# Side-chain recognition between a minibinder and an IS200-like protein

The target is a transposase IS200-like domain-containing protein from Planctomycetota, or possibly one domain of it: MPSLHRKQVKRYDIPGDVRFLTFSCFQRLPLLSRDRTRIFLVEAIERCRSLRPFELWGYVIMPEHVHLIILPGKSMLVAEILKTIKVSTSKRAITWLHQNAPDFLHCLEDLQPNGSGTYRFWQRGGGYDRNLRSTRDVHEKLSYIHENPVRRGLVLKAEDWKWSSALAWQTGIDEPLRIDRENVPRLDE

The starting design is an 88-residue minibinder: MTNEELIVELKKLEKQLKKTMKEYYATDSKEEKERLKRKAWRKIPKVFRLLEIAERNYRAGDHSEELNIVLESAMRVVKKIIVEAGFD

The predicted pose of the binder on its target:
């Protein structure tokens, strides 16, 4: 029996809560341009994943911002996942600056109207959060984030940027972060 | 503070930051590199304060294309310092 009905079925079905997330450093400063803070972020993502399960489908750590593609686990709120990652990263970075570079810490001061100040690693607000609704959208966003370092002139080839999932997607080498590549729907034909 | 005063001060800070970073790259002394890095870091907040004033002037209707160009140039230097000398 020919599978005409199966060939007419749209092939854009993915889990309905896959999210493309972007969040930026305070004042768009390149606070993620050195390995120390990149490692803080990587470790924050790993710790968050163990406490608030989600699948990591792709990522890039740019000098001033981060893109993640995630599938939250059941009952996991994206806002809580992001908060956990961002707070853990900022606390370690601010603590390190207090101890090692207090003169720089003044660049991160965010004074409130009542005269009290806080230090910020991340820009205020939730950043960008978009639901991805199709396999094609997912792969377009993976390509987009993996090429971002090439467009910025940081590397010549996407897989040379250590701080993204490009190499993992190309070769299966999961460093510095393990991704859940096998769970990502494939572009069929 | 007027946009013209902002332009003068931003150009001055940019020149000082460039000079400090030139000295930073010229020395092999780890102690001197740390001193020059801290010197640059103490000036960077002054750039951010001038940026805040420029933003207030813009919202008040006082626009200047020359100021925008000067701000972008100074911020490029600040960002380069963070990339090349920060967090290590």
């Amino acid at each position: 029996m020919p599978s005409l009905h199966r060939k007419q079925v749209k092939r854009y079905d993915i889990p309905g809560d896959v999210r493309f997330l972007t969040f930026s450093c305070f004042q768009r400063l390149p606070l993620l341009s050195r390995d120390r803070t990149r490692i803080f972020l990587v470790e924050a993502i790993e710790r968050c994943r163990s406490l608030r399960p989600f699948e990591l489908w792709g990522y890039v750590i740019m000098p001033e911002h981060v893109h993640l593609i995630i599938l939250p686990g059941k009952s996991m709120l994206v806002a809580e996942i992001l908060k956990t990652i961002k707070v853990s990263t900022s606390k370690r970075a601010i603590t390190w600056l207090h101890q090692n570079a207090p003169d720089f810490l003044h660049c991160l001061e965010d004074l409130q109207p009542n005269g009290s100040g806080t230090y910020r690693f991340w820009q205020r607000g939730g950043g960008y959060d978009r639901n991805l609704r199709s396999t094609r959208d997912v792969h377009e966003k993976l390509s987009y984030i993996h090429e971002n370092p090439v467009r910025r002139g940081l590397v010549l080839k996407a897989e040379d940027w250590k701080w993204s999932s490009a190499l993992a997607w190309q070769t299966g080498i999961d460093e510095p972060l393990r991704i859940d590549r096998e769970n990502v729907p494939r572009l069929d034909e | 503070m007027t946009n013209e005063e902002l332009i003068v001060e931003l150009k001055k800070l940019e020149k000082q930051l460039k000079k400090t970073m030139k000295e930073y790259y010229a020395t092999d002394s780890k102690e001197e590199k740390e001193r020059l890095k801290r010197k640059a870091w103490r000036k960077i907040p002054k750039v951010f304060r001038l940026l805040e004033i420029a933003e207030r002037n813009y919202r008040a209707g006082d626009h200047s294309e020359e100021l925008n160009i000067v701000l972008e140039s100074a911020m490029r230097v600040v960002k380069k310092i963070i990339v090349e000398a920060g967090f290590d």

The site combines a target loop, bearing L29, P30 and R34, with a helical surface that includes W96, L97, F104 and C107. The binder meets it with helix 2, helix 3 and a short C-terminal loop. All structures and binding effects described here are computed, not measured. Each variant makes one change to the current lead, the best design so far, which is initially the starting design.

## 1. I44G

Binder I44, in helix 2, rests against target C107. I44G is predicted to be a large loss for binding, and no reliable complex emerges. Glycine removes the nonpolar side chain and tends to loosen helices, either of which could be responsible. The starting design remains the current lead.

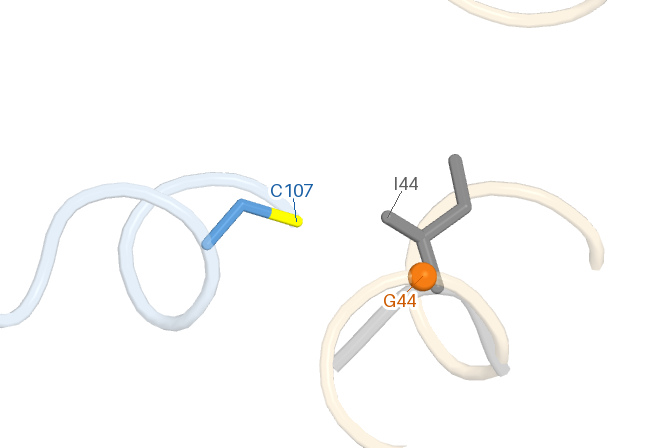
I44G laid onto the earlier design's pose near target C107, with the old side chain gray, the new residue orange and the target's residues blue. In every panel, a dashed line is a polar contact in that particular model; the text follows the consensus of the predictions, so the two can differ.

## 2. F87W

Binder F87, in the terminal loop, contacts target L31, R34, T37, W96 and L97 and makes a backbone hydrogen bond to target R36. Next to the current lead, the F87W variant is predicted to bind about equally well.

Tryptophan gains target F104 but gives up L31 and the R36 bond. Nearby, binder D88 gains target W96, while binder V83 loses target S33. The patch seems to accept a larger ring without rewarding it, and phenylalanine stays.

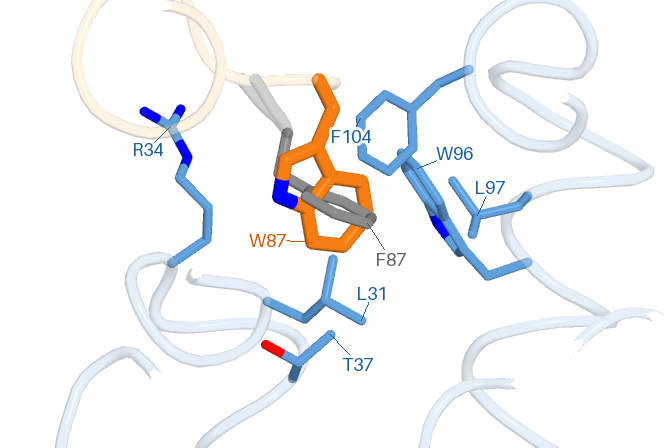
F87W among target L31, R34, T37, W96, L97 and F104, with the old binder laid onto the new pose.

## 3. E52Q

Binder E52, in helix 2, has no persistent contact with the target. In a word, the prediction for E52Q is better.

Glutamine finds no regular partner in this variant either. Elsewhere, binder F48 picks up target Q27, and binder W41 parts from target D103. These shifts do not clearly explain the gain, though shedding a negative charge may help at a site that includes the target's acidic E109 and D110. The variant becomes the current lead.

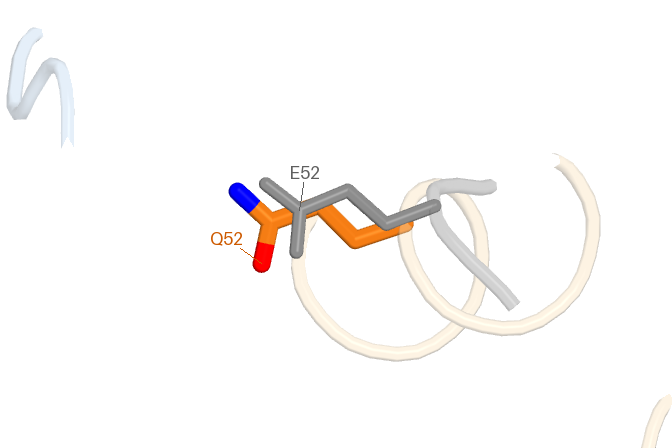
E52Q, with no target residue near enough to be drawn.

## 4. D88E

The binder's last residue, D88, forms a salt bridge with target R34. The computed affinity of the D88E variant comes out roughly even with that of the current lead. Glutamate keeps the bridge and also lies against the arginine, suggesting that either length of acidic side chain serves. The change is not kept.

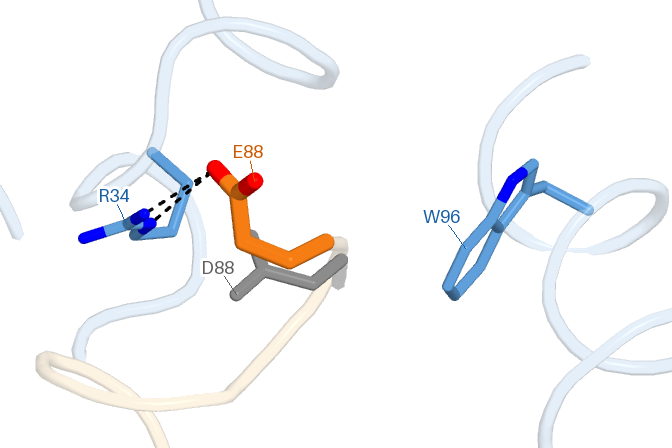
D88E beside target R34 and W96.

## 5. E84R

Binder E84, in helix 3, only grazes target R34. Variant E84R is predicted to be affinity-preserving.

The new residue makes a backbone hydrogen bond to target R34, and binder F87 gains contact with target F121. Tolerance of a charge reversal suggests that this side chain contributes little to recognition. The current lead stands.

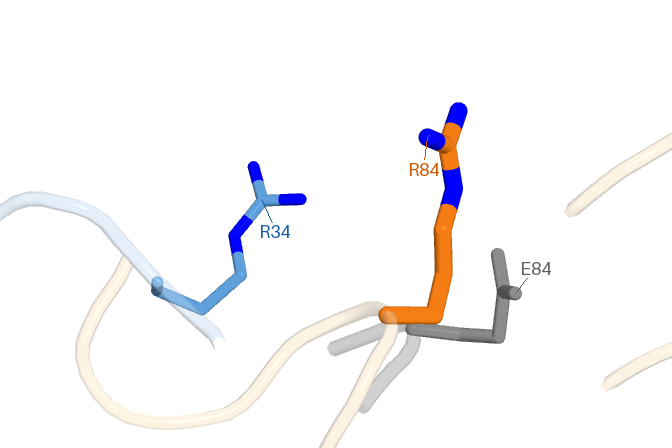
E84R next to target R34.

## 6. F87K

Lysine replaces binder F87, whose ring lies against target L31, R34, T37, W96 and L97. The modelled F87K interface binds far worse, and the binder cannot be placed with confidence. The likely cost is pushing a charged group into largely nonpolar surroundings while losing the ring's packing. The change is dropped.

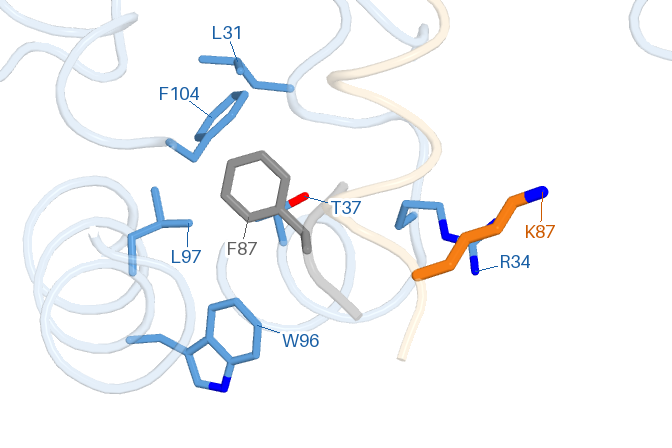
F87K laid onto the earlier design's pose, with target L31, R34, T37, W96, L97 and F104.

## 7. I82R

Binder I82, in helix 3, nestles against target L29, P30 and F104. I82R is a large predicted loss for binding, with no dependable bound arrangement. These three target residues are all nonpolar, so a long, charged arginine probably suits neither their shape nor their chemistry. Isoleucine is retained.

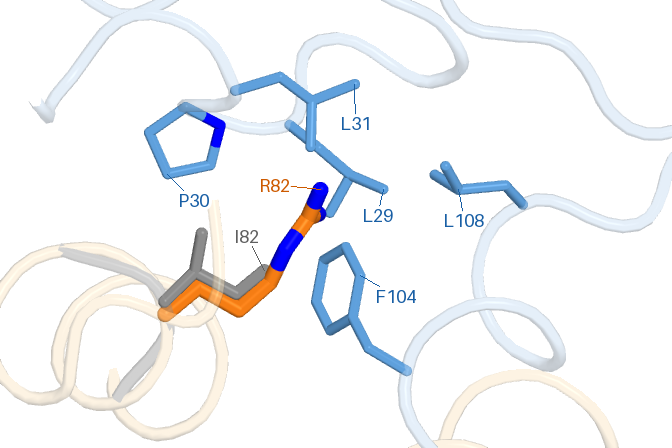
I82R laid onto the earlier design's pose, with target L29, P30, L31, F104 and L108.

## 8. G86Q

Binder G86, in the loop after helix 3, makes only glancing contact with target R34. Compared with the current lead, the G86Q variant is expected to bind worse.

Its position on the target is uncertain, so contacts offer no explanation. Glycine can adopt backbone angles that strain other residues, and the loop may need that freedom or simply lack room for a side chain. Glycine stays.

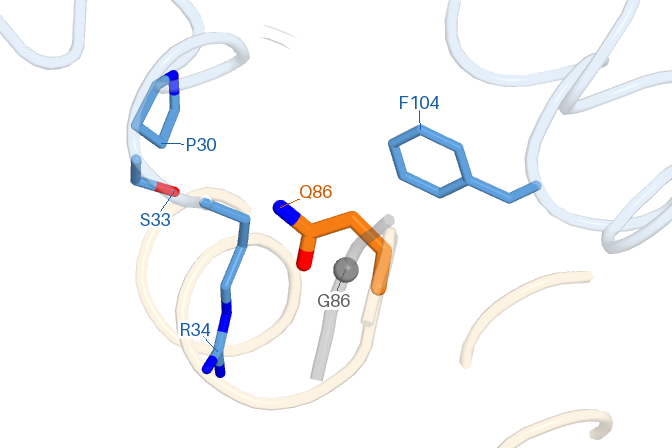
G86Q with target P30, S33, R34 and F104.

## 9. R38K

Binder R38, in helix 2, brushes target N100 and D103. The computed effect of R38K is best summed up as neutral. Lysine makes no lasting target contact, but it keeps the positive charge, and there is apparently little interaction to lose. The current lead is unchanged.

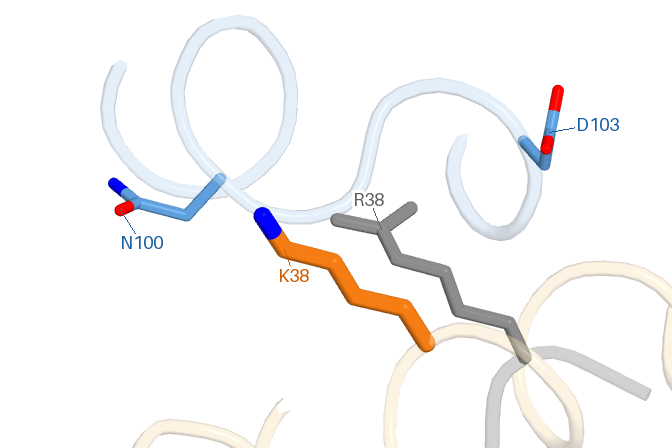
R38K near target N100 and D103.

## 10. F87D

Aspartate takes the place of binder F87, which touches target L31, R34, T37, W96 and L97. Set against the current lead, the predicted affinity of F87D comes out far behind, and no trustworthy complex is obtained. Although target R34 is a potential charge partner, it seems unable to compensate for a short, strongly hydrated acid beside nonpolar side chains. The variant is set aside.

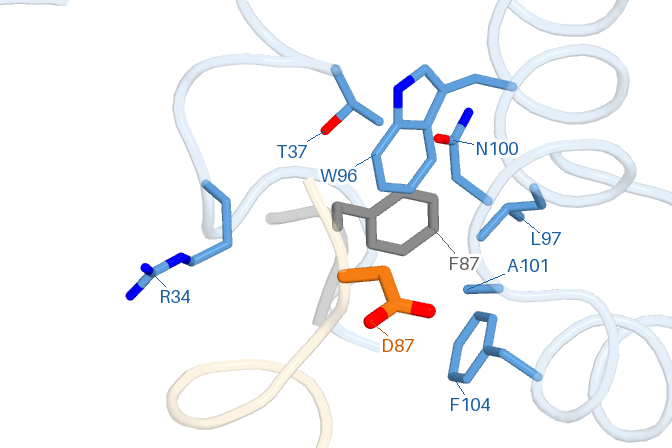
F87D laid onto the earlier design's pose, with target R34, T37, W96, L97, N100, A101 and F104.

## 11. F87E

Glutamate now replaces binder F87 at the same patch around target W96 and L97. Variant F87E is computed to be strongly affinity-lowering, and its binding mode is unresolved. One more methylene does not rescue the acid, which points to charge more than reach as the problem. The current lead keeps phenylalanine.

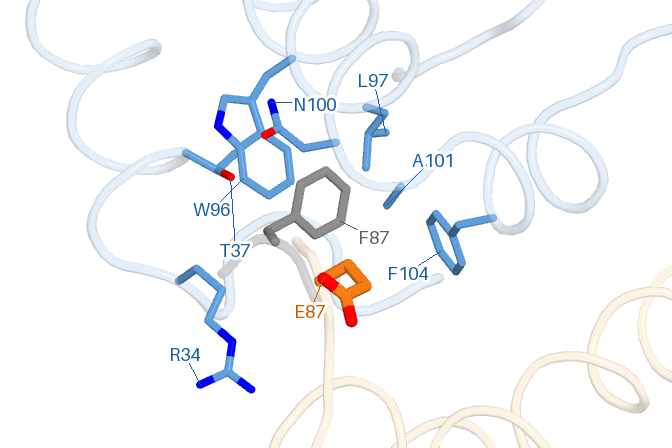
F87E among target R34, T37, W96, L97, N100, A101 and F104.

## 12. G86Y

Tyrosine replaces binder G86, which just skims target R34. For the G86Y variant, the interface is predicted to bind far worse, with no well-defined placement. The penalty exceeds that of glutamine, as might be expected if a tight turn has trouble accommodating bulk. The change is not carried forward.

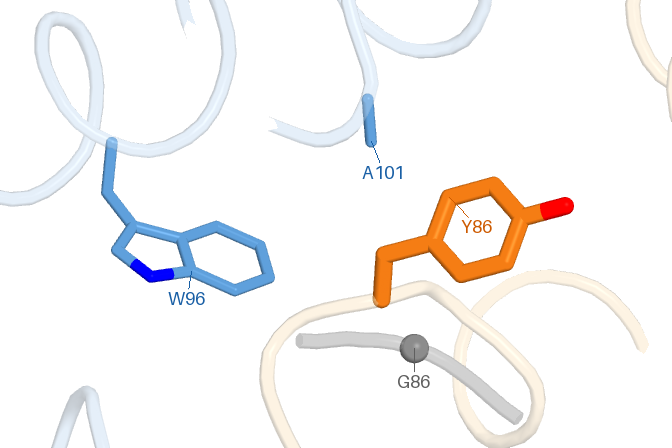
G86Y with target W96 and A101.

## 13. F87P

Proline replaces binder F87, the neighbor of target L31, R34, T37, W96 and L97. F87P is predicted to be a large gain for binding.

Proline keeps target W96 and L97, exchanges L31 and T37 for A101 and F104, and makes a backbone hydrogen bond to R34. Binder W41 also regains target D103. Like phenylalanine and tryptophan, proline offers an uncharged ring. Its advantage may be that this ring is compact and restrains the backbone, presetting the loop for packing and hydrogen bonding. The variant, carrying E52Q and F87P, becomes the current lead.

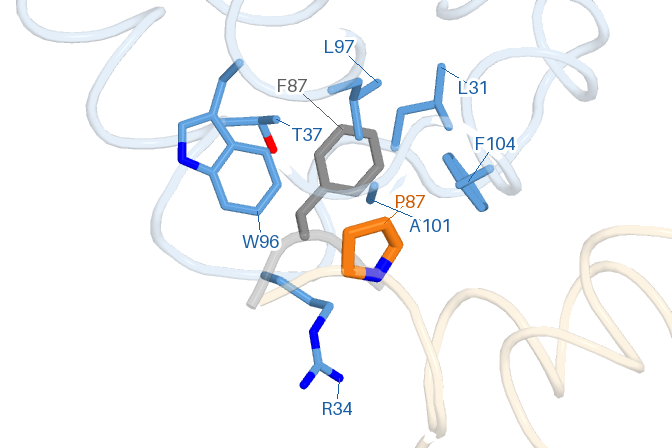
F87P among target L31, R34, T37, W96, L97, A101 and F104.

## 14. R49K

Binder R49, in helix 2, has no consistent partner on the target. Beside the current lead, the R49K variant is modelled as binding about equally well. Lysine is likewise unengaged, so exchanging one positive side chain for another probably alters little. Arginine remains.

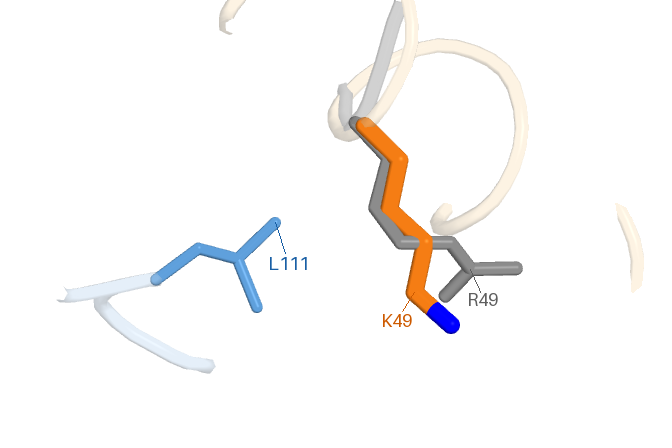
R49K near target L111.

## 15. I44M

Methionine replaces binder I44, which leans on target C107. In a word, the predicted effect of I44M is neutral.

Methionine keeps target C107 and also reaches F104. Taken with the glycine variant, this suggests that the position needs a substantial nonpolar side chain but allows some latitude in shape. The change is not adopted.

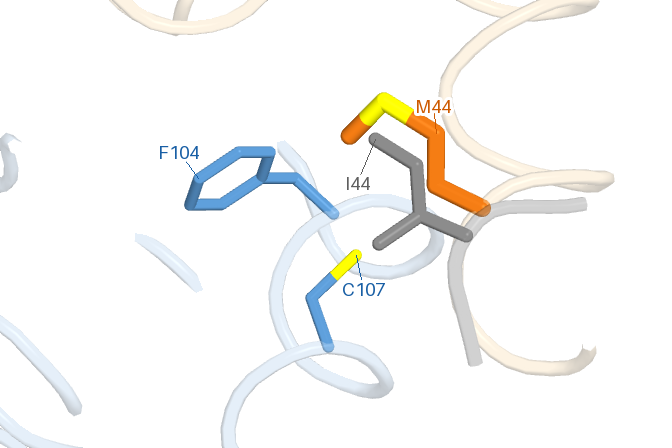
I44M beside target F104 and C107.

## 16. K79M

Binder K79, in helix 3, lies along target P30. The computed affinity of the K79M variant falls behind that of the current lead.

Methionine touches both L29 and P30 of the target, so the contacts do not account for the loss. Lysine may suit this spot because its hydrocarbon stem can pack while its charged tip stays in water. It is retained.

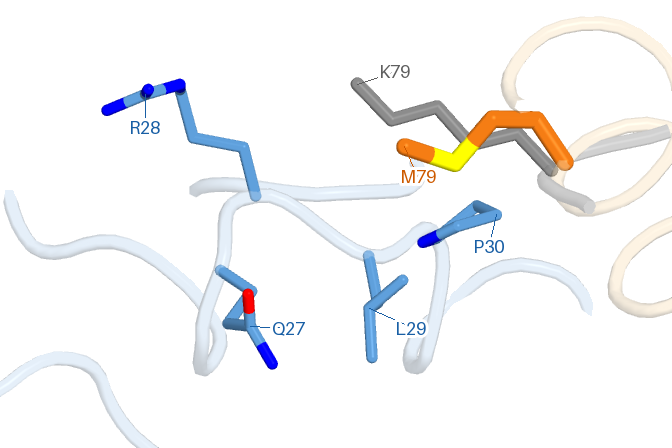
K79M with target Q27, R28, L29 and P30.

## 17. F48V

Binder F48, in helix 2, presses against target Q27, L29 and C107. Variant F48V is predicted to be affinity-enhancing.

Valine keeps target L29 and C107, and its neighbors make new contacts: binder I44 with target F104, binder R49 with target L111, and binder L51 with target Q27. Target D103 loses its contact with binder W41 and its salt bridge with binder R42. The smaller side chain plausibly lets this stretch of helix 2 settle closer to the target. The change is kept.

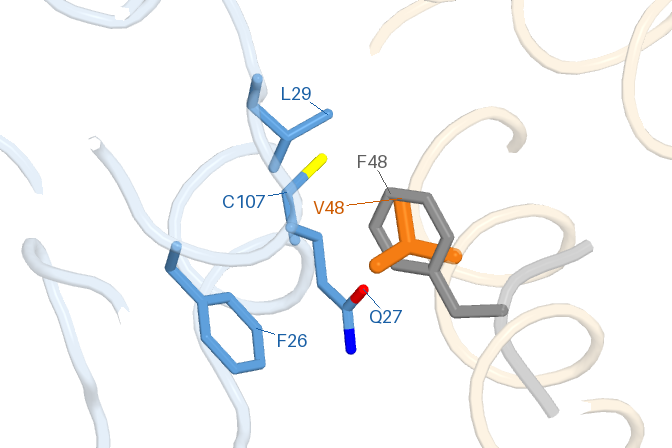
F48V with target F26, Q27, L29 and C107.

## The resulting design

The best design overall combines F48V, E52Q and F87P: MTNEELIVELKKLEKQLKKTMKEYYATDSKEEKERLKRKAWRKIPKVVRLLQIAERNYRAGDHSEELNIVLESAMRVVKKIIVEAGPD

It is predicted to bind far better than the starting design, and its interface is modelled with confidence. In this complex, binder Q52 rests on target L111 and hydrogen-bonds to the backbone of target E109 and L111. An amide can donate hydrogen bonds where a carboxylate cannot, which may favor glutamine, although these contacts are not evident when the change is first made. Binder E55 also hydrogen-bonds to target Q27, and binder R38 to the backbone of target N100.

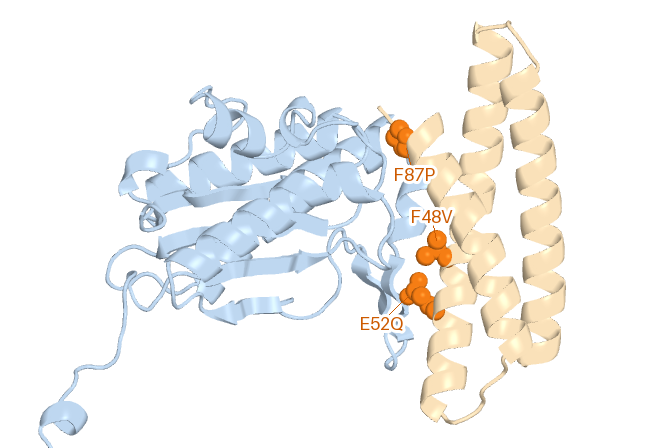
The whole final complex, with the target pale blue, the binder pale orange and the side chains changed by F48V, E52Q and F87P as orange spheres.

## What this target wants from a binder

The predictions favor a nonpolar center built on binder positions 44, 82 and 87. Position 44 takes isoleucine or methionine against target F104 and C107, and isoleucine at 82 fits target L29, P30 and F104. At binder position 87, facing target W96 and L97, aromatic rings are tolerated, but proline is much the best of those tried.

Around this center, the predictions favor a binder with valine over phenylalanine at 48, glutamine over glutamate at 52, lysine over methionine at 79, and glycine at 86. Either acid at 88 pairs with target R34. Conservative changes at binder positions 38 and 49, and even a charge reversal at 84, make little computed difference.

The binder changes to avoid, on these predictions, are a charge of either sign at 87, arginine at 82, loss of the side chain at 44 and added bulk at 86.